A tryptophan, flanked by phenylalanines and prolines, marks the binding site on the Ubiquitin 3 binding protein But2 C-terminal domain-containing protein from Xylariales.

The target sequence is: MFRAGGMSRTAALSMLLAWTASAVPNVTVEPLVDSCASYPNYDDSTGQAGPWSAIADSTDTDVDGFGFVPVYASPVGDGARWGFITIPTKPPAKEVSMRCANGALQAQLDMRSLGIRWQDLVAAGTSNEAAFGFGFPDLPDPNRRLEPYAHVDLNGVRQPGVFVGSENVTTWGFNYQNNKEAGEYYFLRLLTPGSENPATGRPLNDGEFTGFIKIRD

The starting minibinder, 70 residues long, is: MIKFRLELKDIDFDALNLEPDHEYIFTFTLYPFPNEKDPNKVNVGILTSAYDLDTGRTKRYPQEVELPIL

All structures and outcomes here are model predictions, untested by experiment. Each mutant is compared with the baseline, the best design so far, and its mutation is carried forward only where stated.

## Leucine 16

Were the binder to carry leucine 16 to phenylalanine, how would it fare? Likely on par with the baseline. This loop leucine only grazes target Asn178, and phenylalanine finds no lasting contact, so little appears to be at stake.

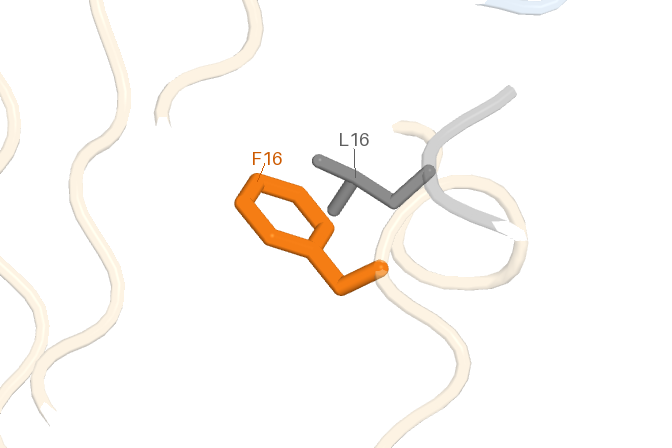
Leucine 16 to phenylalanine is shown with the old side chain gray and the new one orange; target residues, blue in close-ups, are too distant to draw. Dashes in these pictures mark polar contacts in a single prediction; the text follows the consensus of the predictions, so the two can differ.

## Glutamine 63

Is it true that glutamine 63 to leucine would impair recognition? No, predicted recognition holds steady. On the binder's third strand, either side chain merely brushes target Ala73 and Trp82, so the added hydrophobicity finds little use.

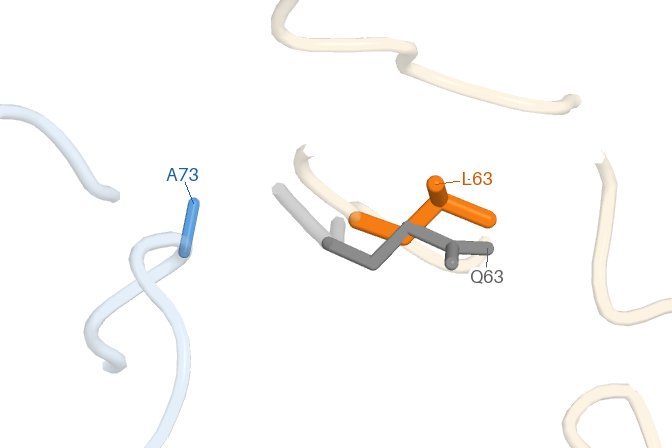
Glutamine 63 to leucine is shown beside target Ala73.

## Lysine 41

After lysine 41 to phenylalanine, does the binder bind more or less avidly? Apparently neither; computed binding looks unchanged. Neither residue engages the target from this second-strand position, and a new contact between binder Tyr31 and target Pro140 brings no evident benefit.

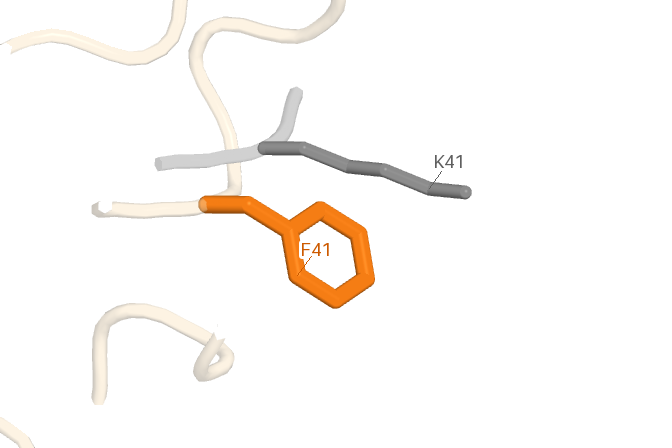
Lysine 41 to phenylalanine is shown with no target residue near enough to draw.

## Glycine 45

How would a binder carrying glycine 45 to tyrosine fare? Likely worse than the baseline. The second-strand glycine skims target Trp82, whereas tyrosine rests against it and Pro137. However, binder Phe33 loses both those partners and binder Tyr31 loses Trp82, suggesting that the new ring crowds out its neighbours.

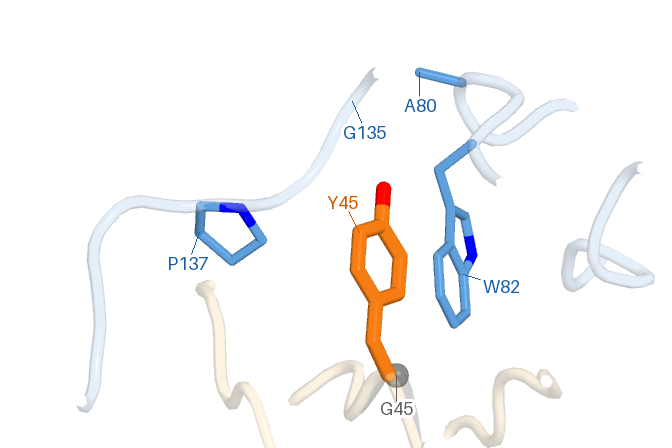
Glycine 45 to tyrosine is shown with target Ala80, Trp82, Gly135 and Pro137.

## Phenylalanine 33

Would phenylalanine 33 to leucine impair recognition? Yes, predicted recognition suffers severely. The first-strand phenylalanine lies against target Arg81, Trp82 and Pro137. The mutant cannot be placed reliably, so its contacts are unknown, but leucine plausibly lacks the broad, flat face this patch needs.

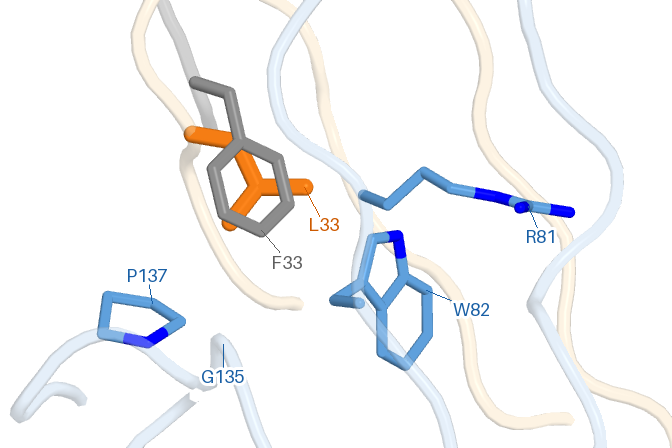
Phenylalanine 33 to leucine is shown with target Arg81, Trp82 and Pro137.

## Alanine 15

After alanine 15 to valine, is binding more or less avid? Less avid, the model suggests. Both loop residues make the same backbone hydrogen bond with target Lys180, so the contacts do not explain the decline.

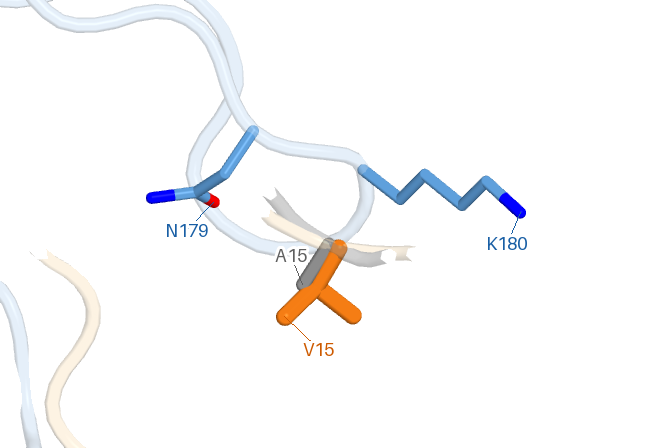
Alanine 15 to valine is shown beside target Asn179 and Lys180.

## Phenylalanine 33 again

Were the binder to carry phenylalanine 33 to tyrosine, how would it compare? Likely worse than the baseline. Tyrosine leans on target Ala80 and hydrogen-bonds to its backbone, but gives up Arg81, Trp82 and Pro137. Accommodating the hydroxyl may shift the ring, so aromatic character alone seems insufficient.

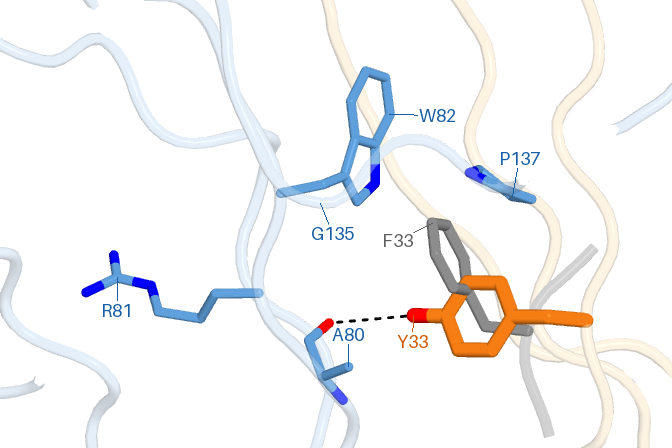
Phenylalanine 33 to tyrosine is shown with target Ala80, Arg81, Trp82 and Pro137.

## Asparagine 17

Is it true that asparagine 17 to serine would impair recognition? Yes, and the predicted loss is large. The loop asparagine hydrogen-bonds to the backbone of target Asn178 and rests on Lys180, while the shorter serine only grazes Lys180. New contacts from binder Thr29 to target Thr126 and binder Leu47 to target Phe187 do not compensate. The lost bond may matter in this baseline, though it need not be the whole explanation.

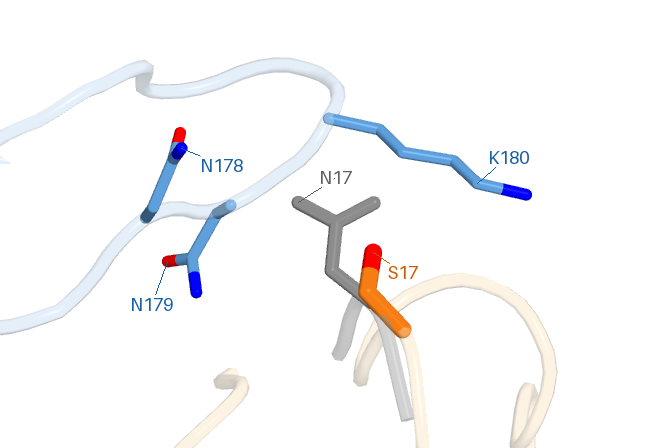
Asparagine 17 to serine is shown with target Asn178, Asn179 and Lys180.

## Arginine 60

After arginine 60 to proline, does the binder bind more or less avidly? Far more avidly, by prediction, and this mutant becomes the baseline. The third-strand arginine forms a salt bridge with target Glu129, lies along Asn175, Gln177 and Phe187, and makes backbone hydrogen bonds to Gln177 and Asn179. It also sits near the target's positively charged Arg189.

Proline keeps only the packing against target Gln177 and Phe187. Elsewhere, binder Thr29 and Tyr31 reach target Pro140, and binder Tyr51 reaches target Asn197. Relief from charge repulsion and a stiffer backbone may outweigh the lost polar bonds.

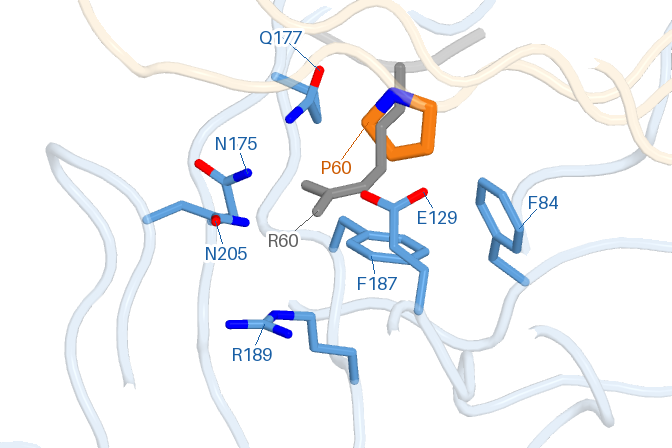
Arginine 60 to proline is shown with target Glu129, Gln177, Phe187 and Arg189.

## Proline 62

How would the binder fare with proline 62 to phenylalanine? Likely far worse than the baseline. This third-strand proline nestles against target Ala73, Trp82 and Phe84. No dependable arrangement emerges for the mutant; a large ring may simply not fit where the compact one does.

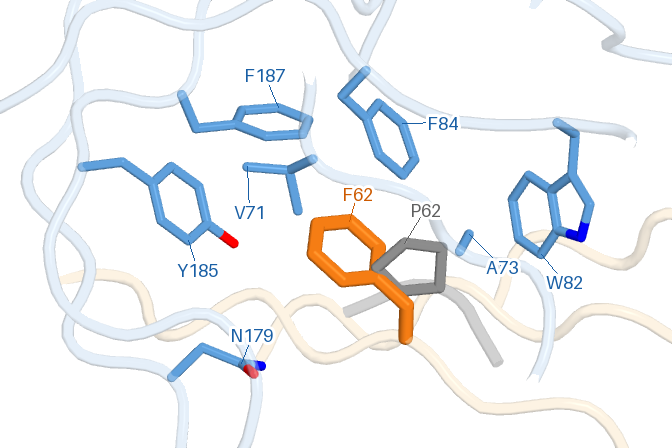
Proline 62 to phenylalanine is shown with target Ala73, Trp82 and Phe84.

## Glutamate 64

Would glutamate 64 to lysine impair recognition? Yes, modelled recognition falls sharply. The third-strand glutamate touches target Pro75 and hydrogen-bonds to Trp82, and lysine trades both for a bond to the backbone of Ala80. Its amine cannot accept the tryptophan's hydrogen bond, and its positive charge may be unwelcome near target Arg81.

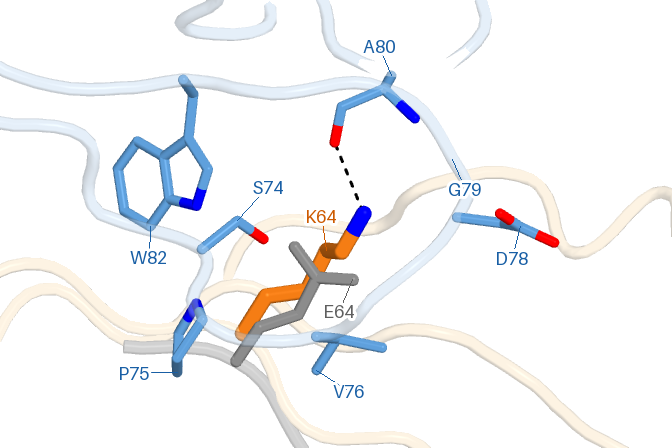
Glutamate 64 to lysine is shown with target Pro75, Asp78, Ala80 and Trp82.

## Asparagine 17 again

After asparagine 17 to proline, is binding more or less avid? Apparently neither; predicted binding stays about level. In this baseline the loop asparagine only brushes target Asn178 and Lys180, and proline makes no stable contact. Unlike the earlier serine, proline has no hydrogen bond to forfeit here, which may explain the difference.

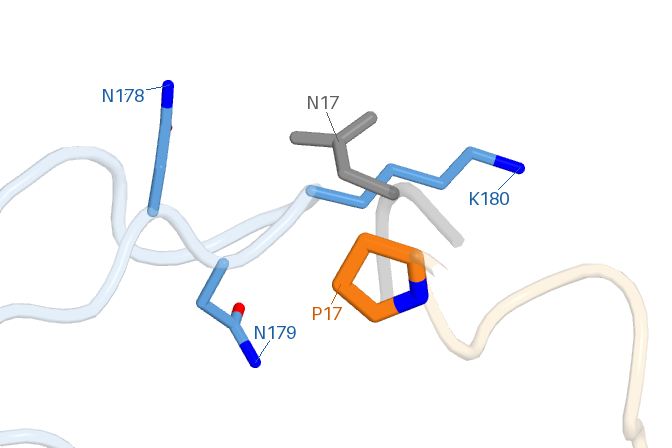
Asparagine 17 to proline is shown with target Asn178, Asn179 and Lys180.

## Leucine 47

Were the binder to carry leucine 47 to phenylalanine, how would it fare? Likely better than the baseline, and the mutation is carried forward. From the second strand, leucine packs only against target Phe84. Phenylalanine also reaches Trp82, Gly125, Ala131, Phe136 and Phe187, apparently filling an aromatic pocket more completely. The gain comes even though binder Thr29 and Tyr31 let go of target Pro140.

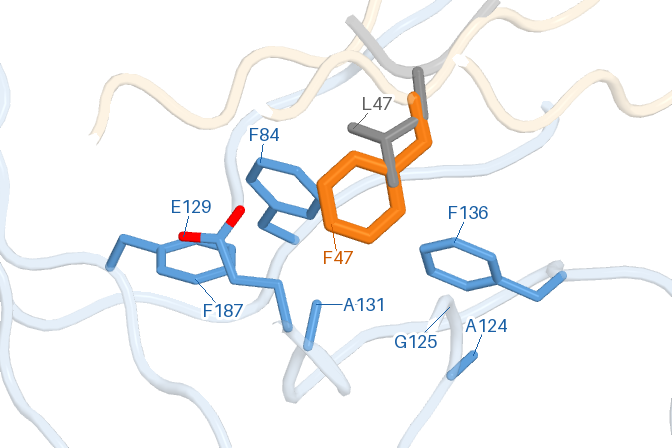
Leucine 47 to phenylalanine is shown with target Phe84, Gly125, Ala131, Phe136 and Phe187.

## Phenylalanine 47

Is it true that phenylalanine 47 to methionine would impair recognition? Yes, the expected loss is large. Of the ring's partners, methionine retains only target Phe84 and Phe187. Hydrogen bonds from binder Asn17 to target Asn178 and binder Ser49 to target Glu129 also disappear. Like leucine, methionine is hydrophobic but seems to leave the pocket underfilled.

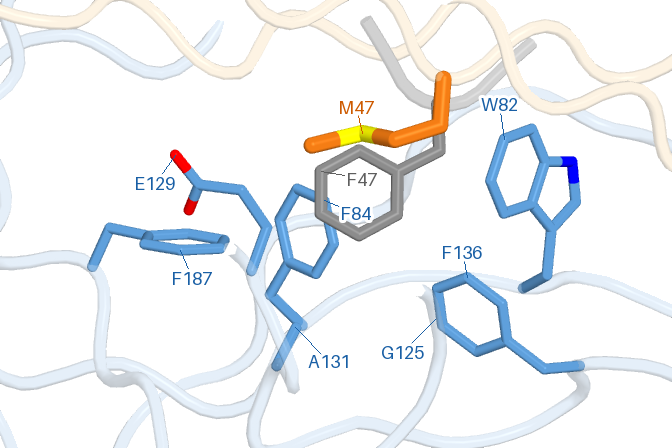
Phenylalanine 47 to methionine is shown with target Trp82, Phe84, Phe136 and Phe187.

## Asparagine 43

After asparagine 43 to arginine, does the binder hold on more or less avidly? Neither, it seems; modelled binding is much the same. The second-strand asparagine skims target Arg81, while arginine hydrogen-bonds to the backbone of Ala80. That bond may do little more than replace one with water.

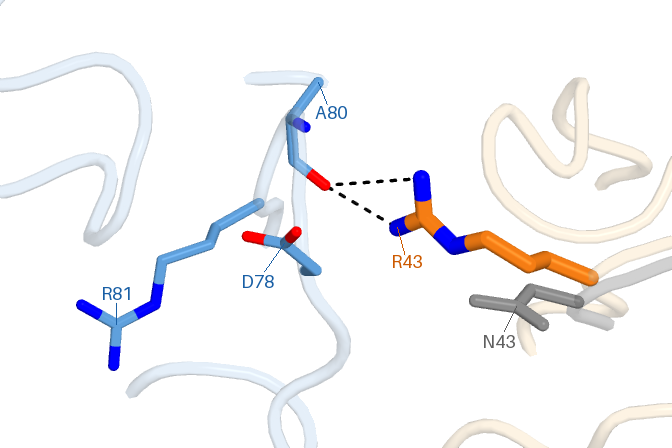
Asparagine 43 to arginine is shown with target Asp78, Ala80 and Arg81.

## Isoleucine 46

How would a binder with isoleucine 46 to phenylalanine compare? Likely far worse than the baseline. Both second-strand residues hardly meet target Trp82, so direct contact does not explain the drop. Binder Phe47 loses target Gly125, and binder Ser49 and Pro60 lose target Glu129, hinting that the extra bulk distorts the binding face.

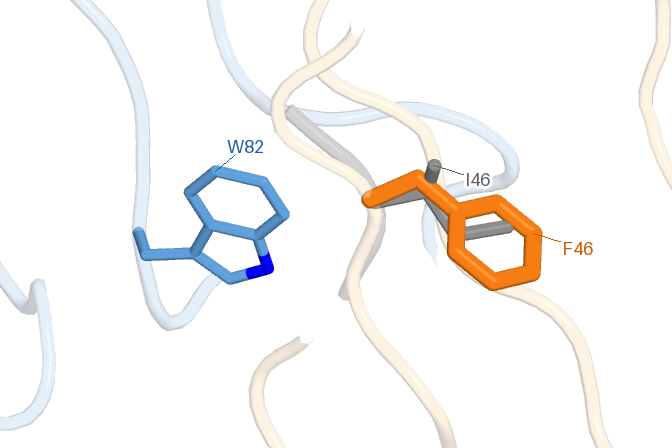
Isoleucine 46 to phenylalanine is shown beside target Trp82.

## Glutamine 63 again

Would glutamine 63 to lysine impair recognition? Yes, predicted recognition declines. Lysine keeps glutamine's glancing contacts with target Ala73 and Trp82 and approaches Glu181 without forming a salt bridge. Binder Tyr51 loses target Asn197, and binder Thr58 and Pro60 lose target Glu129. Since leucine is tolerated here in the starting design, the cost may be an indirect effect of lysine itself.

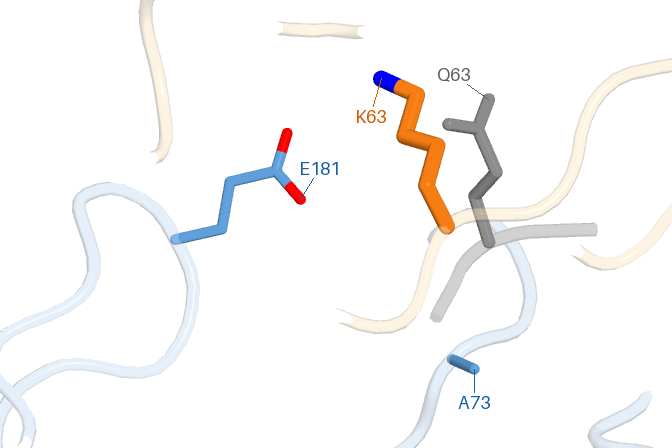
Glutamine 63 to lysine is shown with target Ala73 and Glu181.

## What the target wants

The best design overall carries arginine 60 to proline and leucine 47 to phenylalanine, and is predicted to bind far better than the start, with a confidently modelled interface.

Its sequence is: MIKFRLELKDIDFDALNLEPDHEYIFTFTLYPFPNEKDPNKVNVGIFTSAYDLDTGRTKPYPQEVELPIL

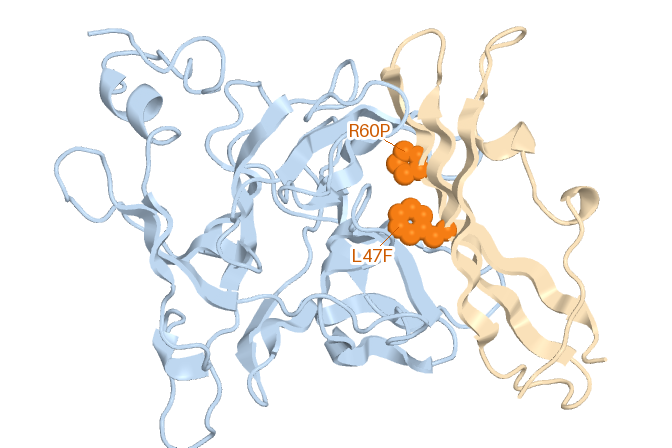
The final complex is shown with the target pale blue, the binder pale orange and the mutated side chains as orange spheres.

The predictions favor a closely fitted hydrophobic centre around target Trp82, Phe84, Phe136 and Phe187. On the binder, that means phenylalanine at 33 and 47, supported by Tyr31, with compact prolines at 60 and 62 and glycine leaving room at 45.

Around this centre, they favor glutamate at binder position 64, which pairs with target Trp82 and Arg81 in the final design. Binder Ser49 and Thr58 hydrogen-bond to target Glu129, although no mutant tests them directly. The binder's Ala15 and Ile46 are best retained, as is Asn17, despite a tolerance for proline in one baseline.

The changes to avoid in the binder are large rings at 45, 46 and 62, leucine or tyrosine at 33, non-aromatic leucine or methionine at 47, serine at 17, and positive side chains at 60, 63 and 64. The mutations tried at the peripheral positions 16, 41 and 43 offer no predicted gain.